Substitutions in a minibinder designed against dephospho-CoA kinase

The starting design is a 63-residue minibinder that lays two helices against dephospho-CoA kinase from Mycoplasmatota. All structures and binding changes described here are computed predictions rather than experimental observations.

Target sequence: MIAIIGRIASGKSYLLNQMKKLGYKTFSCDEFVGQLYEKSSFFADQISLEISSNLVVNGFVSKDKVKQWLLEENSNIFKLEDIIYPIIFTHLETHTYDFVEIPILLTKKWDFTSFFDITINVVISEEKRQKNLSIRNVDKYQRDFLNQKNKEISKENELFGKINIVNISYDNIETICENMEFISLIKQYL

Starting design: MSSLSSSATHEELFENVRRWYQERMAAIAEDGDFDGFSDDSDEEAFELYQRYRLAMWLLRFLD

Backbone model:
């Protein structure tokens, strides 16, 4: 499988949709998590077991109850992560895709790197990213916190030592499916 | 049936994660002055940033 990563508003979802239009089998972690809230009684059961049945309303996880619970303690967000990320991991163990959009491949706690032969990292200038955030009406609180580029650069070498990464520019994203070098590259790993 | 503003509550959650991150990053910078050029400080800052990004991503689904 091929992973697609990048900062919020970098164009990774656009790339995933272009791969889908070309006929590839795609998976979006964003879409999957949205569906856990809307449709998954298994997610509700895990929330009830690991946190509280008070967060479940009519057999599904209540976003309003989760928000109230998160306000009680700052560390509660990491308990939520500890339920959602294993569900994603198990899904990828049991399903095959050509392309997977995932926010983060590797932390000390979570390692998704073994699922992927290569990773496409969509790179965008901070100026263009801020412009995209304004146009897409993304939550303004997210705009101010994504400026840790120097620390990301210093750790990309460690990530490169573990996985095969190909960087593509947002500037090329609209025409990338017409680039025969790119098409030849992705076909080597599908 | 108490009606909390969903937008105001969601904004507060993002603020709480932002404040948590800034406080932890500031603490790393202070400890980094002790070992200023340690790879451990750079790794800790990167790990903290990844945890922040995950938390912010998870909050997006609650709006």
């Amino acid at each position: 499988m091929i992973a697609i990563i990048g900062r919020i508003a970098s164009g990774k979802s656009y790339l995933l949709n272009q791969m889908k239009k070309l006929g590839y089998k795609t998976f979006s972690c964003d879409e999957f998590v949205g569906q856990l809230y809307e449709k998954s009684s298994f997610f509700a059961d895990q929330i009830s077991l690991e946190i509280s049945s008070n967060l479940v309303v009519n057999g599904f996880v209540s976003k309003d109850k989760v928000k109230q619970w998160l306000l009680e303690e700052n560390s509660n967000i990491f308990k939520l992560e500890d339920i959602i990320y294993p569900i994603i991991f198990t899904h990828l163990e049991t399903h095959t895709y050509d392309f997977v959009e995932i926010p983060i491949l590797l932390t000390k706690k979570w390692d998704f790197t073994s699922f992927f032969d290569i990773t496409i990292n969509v790179v965008i200038s901070e100026e263009k990213r801020q412009k995209n955030l304004s146009i897409r009406n993304v939550d303004k609180y997210q705009r101010d916190f994504l400026n840790q580029k120097n620390k990301e650069i210093s750790k990309e070498n460690e990530l490169f030592g573990k996985i095969n990464i190909v960087n593509i520019s947002y500037d090329n994203i609209e025409t990338i499916c017409e680039n025969m070098e790119f098409i030849s590259l992705i076909k080597q790993y599908l | 049936m108490s009606s909390l503003s969903s937008s105001a509550t969601h904004e507060e959650l993002f603020e709480n994660v932002r404040r948590w991150y800034q406080e932890r990053m500031a603490a790393i910078a202070e400890d980094g002055d002790f070992d200023g050029f340690s790879d451990d400080s750079d790794e800790e800052a990167f790990e903290l940033y990844q945890r922040y990004r995950l938390a912010m991503w998870l909050l997006r689904f609650l709006d």

On the binder's first helix, Thr9 and Leu13 rest against the target's Lys67 and Leu71. On the second, Trp57 nestles among the target's Cys29, Val33, Tyr85 and Pro103 and hydrogen-bonds to its Asp30. Each round modifies the best design so far, called the template, and is compared with it. Substituted residues always belong to the binder, and their contact partners to the target.

In round 1, assuming the binder acquires E11F, M25Q and E43W, the complex is predicted to be about as stable as before. Trp43 settles against the target's Lys155, which Glu43 only grazes, while Phe11 loses the contact with Tyr141. Position 25 still just brushes Gln148. The template is unchanged.

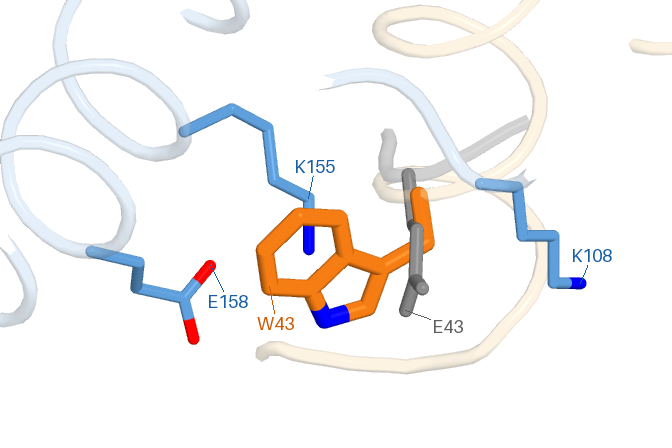
E43W near the target's Lys108, Lys155 and Glu158, with the old side chain gray, the new one orange and target residues blue. These views use one predicted model apiece and draw its polar contacts as dashes; a bond that most other predictions lack is treated as absent in the text.

Round 2 modifies the binder through Y49F and L59Y, and its predicted affinity falls sharply. Phe49 keeps the contact with the target's Glu152. Tyr59 reaches Leu70 as well as Ile77, but the binder's Ala55 loses its hold on Ile77. The bulkier ring may crowd this patch, although neither substitution is tested alone. Both are discarded.

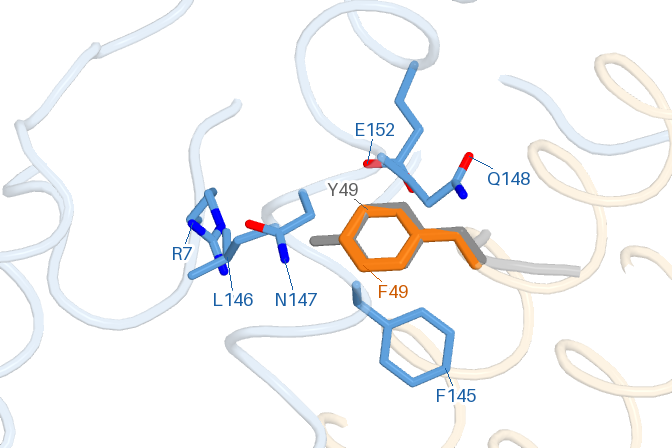
Y49F with the target's Arg7, Phe145, Leu146 and Glu152.

In round 3, modelled engagement of the target by the Y21E, E43K variant wanes greatly. In the template, Tyr21 lies against the target's Gln148 and Glu43 grazes Lys108 and Lys155. Losing the ring or placing a positive charge near those lysines could be costly, but the variant has no reliable pose from which to judge. The template stays.

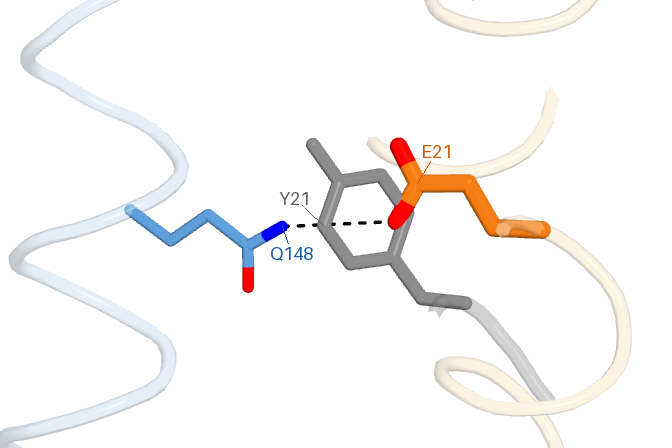
Y21E near the target's Gln148.

Once E47Y and F61M are made in round 4, the binder is expected to grip more tightly than the template does. Tyr47 stays against the target's Thr107 and Lys108, giving up a hydrogen bond to the Lys108 backbone. Met61 keeps Asp30, Val33 and a backbone bond to Lys63, but no longer touches Tyr37. The binder's Asp63 gains its own backbone bond to Lys63. Flexible methionine may let the helix end settle, though the credit cannot be divided. Both substitutions enter the template.

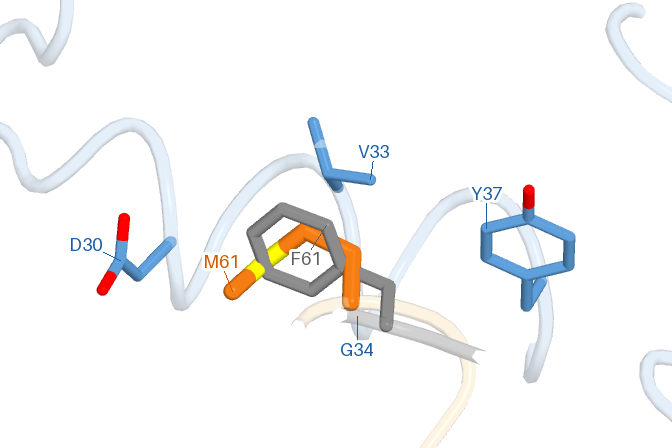
F61M with the target's Asp30, Val33, Gly34 and Tyr37.

With E12R, R51E and A55L installed in round 5, the design is predicted to be a superior binder. Leu55 packs against the target's Ile77 and Phe78, which alanine scarcely reaches. Arg12 retains Leu71, and Glu51 retains Phe78 despite lying near the like-charged Glu81. The binder's Ser6 also gains a hydrogen bond to Asp64. Fuller coverage of the hydrophobic patch is a plausible cause, but is not isolated. All three are carried forward.

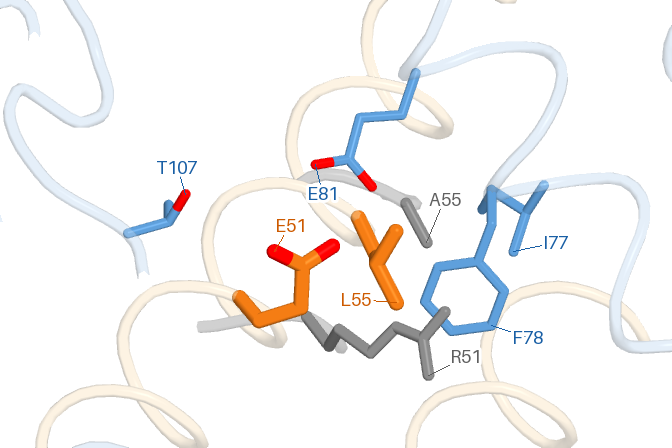
R51E and A55L with the target's Ile77, Phe78, Glu81 and Thr107.

Assuming M1V, Y21F and Q50S in round 6, computed stability is much the same. Ser50 keeps the target's Thr107 and adds a hydrogen bond to the Leu106 backbone, while Phe21 finds Leu146. Position 1 remains unengaged, and the binder's Leu62 loses its backbone bond to Lys67. None is adopted.

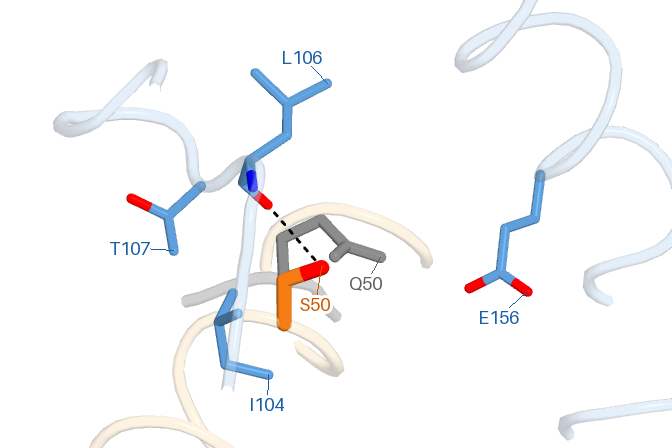
Q50S with the target's Ile104, Leu106, Thr107 and Glu156.

Round 7 introduces R24E and D42R, and predicted affinity holds steady. Position 24 makes no lasting contact with either charge. Arg42 skims the target's Glu152 and Leu159 instead of Lys155, probably too lightly for its charge to matter. The template stands.

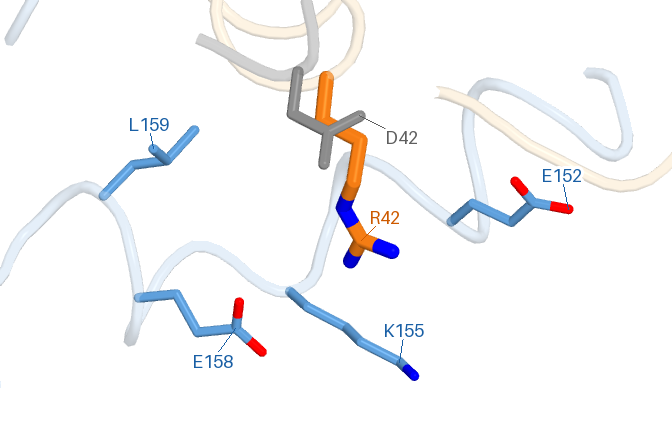
D42R near the target's Glu152, Lys155, Glu158 and Leu159.

In round 8, modelled engagement by the M1V, E15A, Q50S variant is essentially unchanged. Positions 1 and 15 have no stable partners before or after. Ser50 again bonds to the target's Leu106 backbone, while the bond from the binder's Ser6 to Asp64 disappears. The variant is set aside.

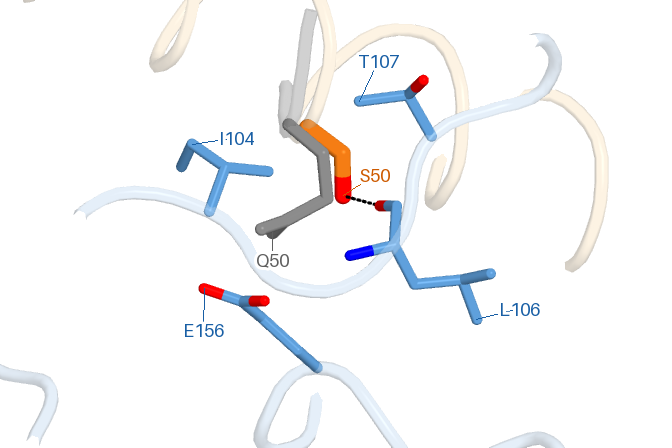
Q50S beside the target's Ile104, Leu106, Thr107 and Glu156.

Once F14N and Y49R are made in round 9, the expected grip is about as tight as the template's. Asn14 gives up the ring's packing against the target's Tyr141 and Gln142. Arg49 forms a salt bridge with Glu156, where Tyr49 now has no steady partner. These effects may cancel or may both be small, and neither substitution is kept.

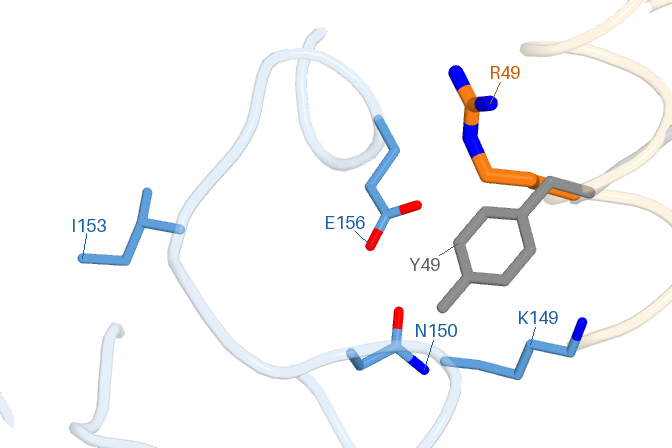
Y49R with the target's Lys149, Asn150, Ile153 and Glu156.

With H10S and D63Q installed in round 10, the design is a computationally equivalent binder. Ser10 replaces packing against the target's Lys67 with a hydrogen bond to it. Gln63 loses the backbone bond to Lys63 and only brushes the two lysines. The template is retained.

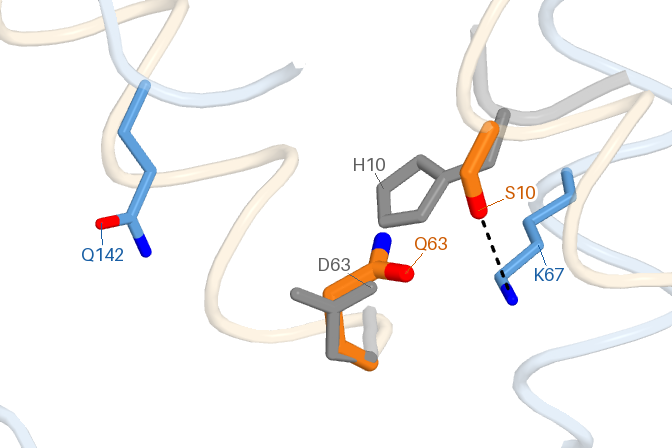
H10S and D63Q with the target's Lys67 and Gln142.

Assuming the binder acquires R18V, Q22T and E43L in round 11, predicted stability stays level. Val18 drops a faint contact with the target's Tyr141, position 22 remains free, and Leu43 gains a hydrophobic contact with Leu159. These positions appear peripheral, and nothing is carried forward.

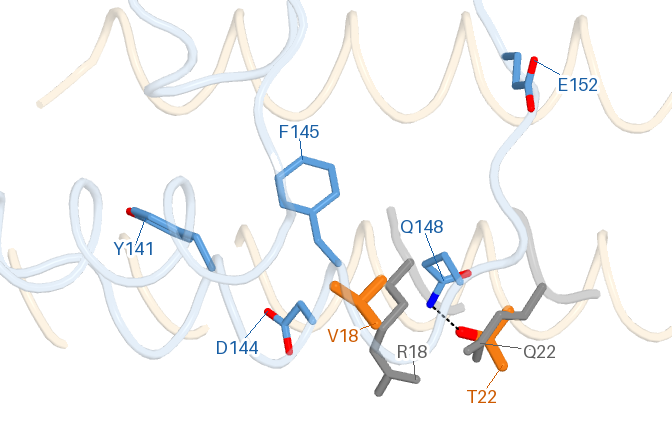
R18V and Q22T near the target's Tyr141, Asp144, Phe145 and Gln148.

Round 12 alters the binder through M56K and D63Q, and computed affinity holds. Neither residue at 56 steadily touches the target. This time Gln63 preserves the bond to the target's Lys63, a backbone interaction that needs no particular side chain. The template remains.

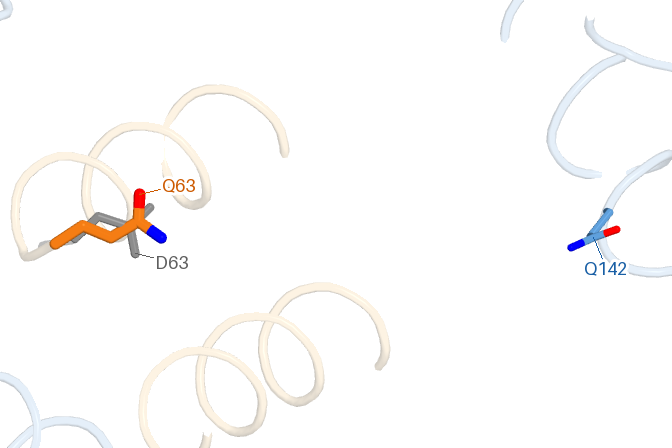
D63Q near the target's Gln142.

In round 13, predicted engagement by the L13F, F14Y, F46H variant weakens. Phe13 and Tyr14 keep their predecessors' partners. His46 leaves the target's Glu156 and Leu159, stays on Phe160, and bonds to the backbone of Asn157 and Glu158. The pose shifts, and the binder's Ser6 loses its bonds to Asp64 and Lys67. Extra bulk at 13 or polarity at 46 could be responsible. All three are dropped.

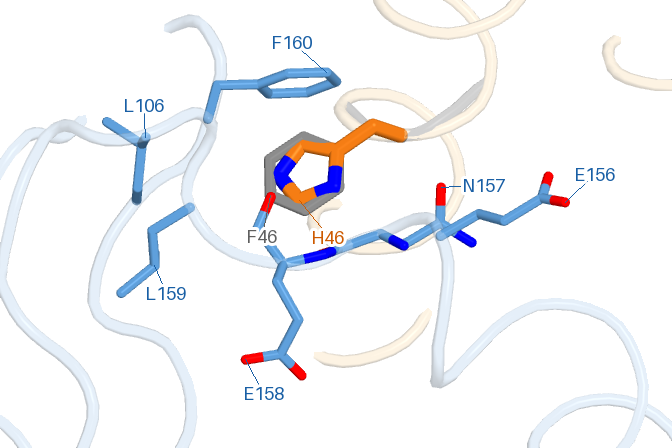
F46H with the target's Leu106 and Glu156 through Phe160.

Once H10Y and Y49R are made in round 14, the modelled grip matches the template's. Tyr10 extends from the target's Lys67 to Tyr141 and Gln142. Arg49 forms a salt bridge with Glu152 and bonds to the Asn147 backbone. The binder's Ser6 loses both hydrogen bonds, perhaps offsetting these gains. Neither substitution is adopted.

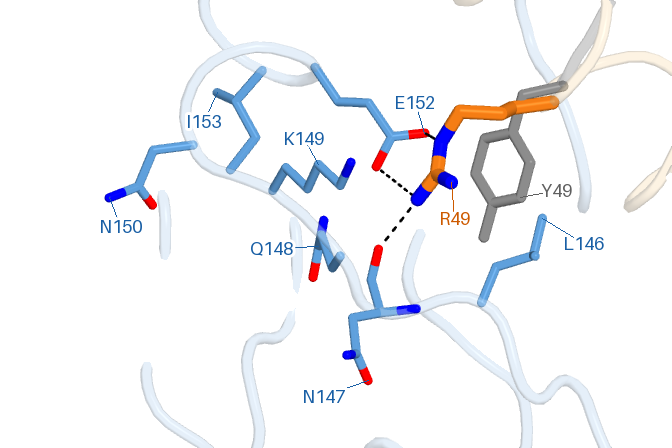
Y49R with the target's Leu146, Asn147, Glu152 and Ile153.

With T9K and E15F installed in round 15, the binder is predicted to be equivalent. Lys9 keeps the target's Lys67 and Leu71, adding Gln68 and a salt bridge with Asp64. Previously unengaged position 15 now meets Tyr141. The contacts do not explain the lack of benefit, and the template stays.

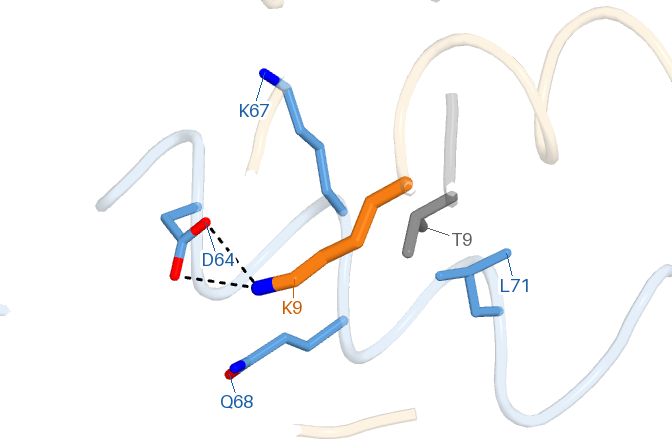
T9K with the target's Asp64, Lys67, Gln68 and Leu71.

Assuming E15V and E51Y in round 16, the complex is expected to be less stable. Val15 only grazes the target's Tyr141. Tyr51 keeps Phe78, reaches Thr107 and replaces the like-charge pairing at Glu81 with a hydrogen bond, while the binder's Gln50 loses Thr107. These seemingly favorable contacts do not account for the decline. Tolerance of alanine and phenylalanine at 15 points tentatively to Tyr51. Both are discarded.

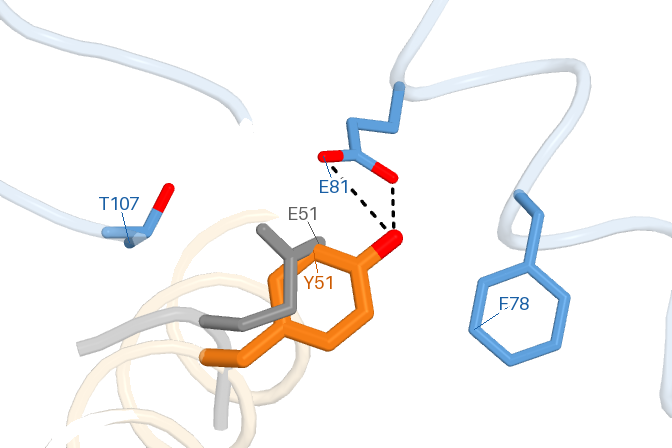
E51Y with the target's Phe78, Glu81 and Thr107.

Round 17 brings E11K, Y47Q and Y49H, and predicted affinity holds steady. Lys11 leans more fully on the target's Tyr141, and His49 finds Ile153. Gln47 retains Lys108 but releases Leu106 and Thr107, suggesting that the ring is dispensable or its loss compensated. The template is unchanged.

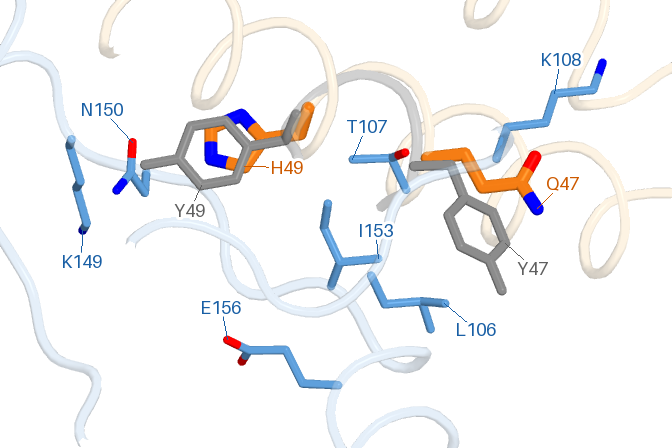
Y49H and Y47Q with the target's Leu106, Thr107, Lys108 and Ile153.

The best design overall is that of round 5, carrying E12R, E47Y, R51E, A55L and F61M. It is predicted to bind better than the starting design, with a confidently modelled interface.

Final design: MSSLSSSATHERLFENVRRWYQERMAAIAEDGDFDGFSDDSDEEAFYLYQEYRLLMWLLRMLD

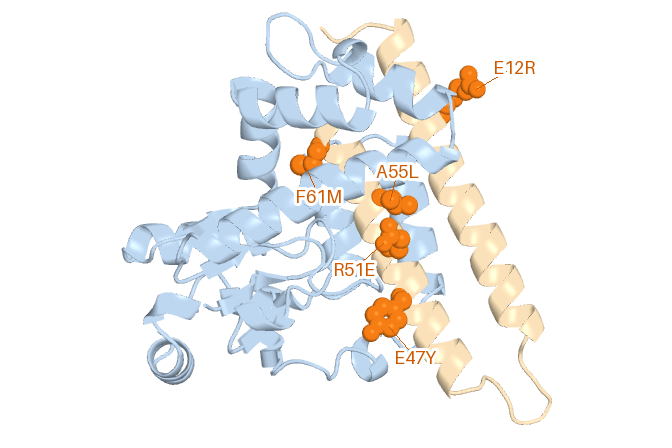
The final complex, with the target pale blue, the binder pale orange and side chains that differ from the start as orange spheres.

The predictions favor a largely hydrophobic second helix. Binder Trp57 occupies the pocket formed by the target's Cys29, Val33, Tyr85, Ile88 and Pro103, with Leu54, Leu58 and Leu62 nearby, although these four are never varied. The favored design places leucines at 55 and 59 against the target's Ile77 and Phe78, flexible methionine at 61 against Val33, and phenylalanine at 46 against Leu159 and Phe160. On the first helix, Leu13 and the hydrogen-bonding Ser6 hold the region around the target's Lys67.

Binder positions 10, 11, 15 and 49 accept varied side chains, and added salt bridges bring no net predicted gain. The predictions disfavor the combinations containing tyrosine at 51 or 59, Y21E with E43K, and L13F with F14Y and F46H. Because substitutions always arrive together, these preferences apply more securely to the combinations than to any single residue.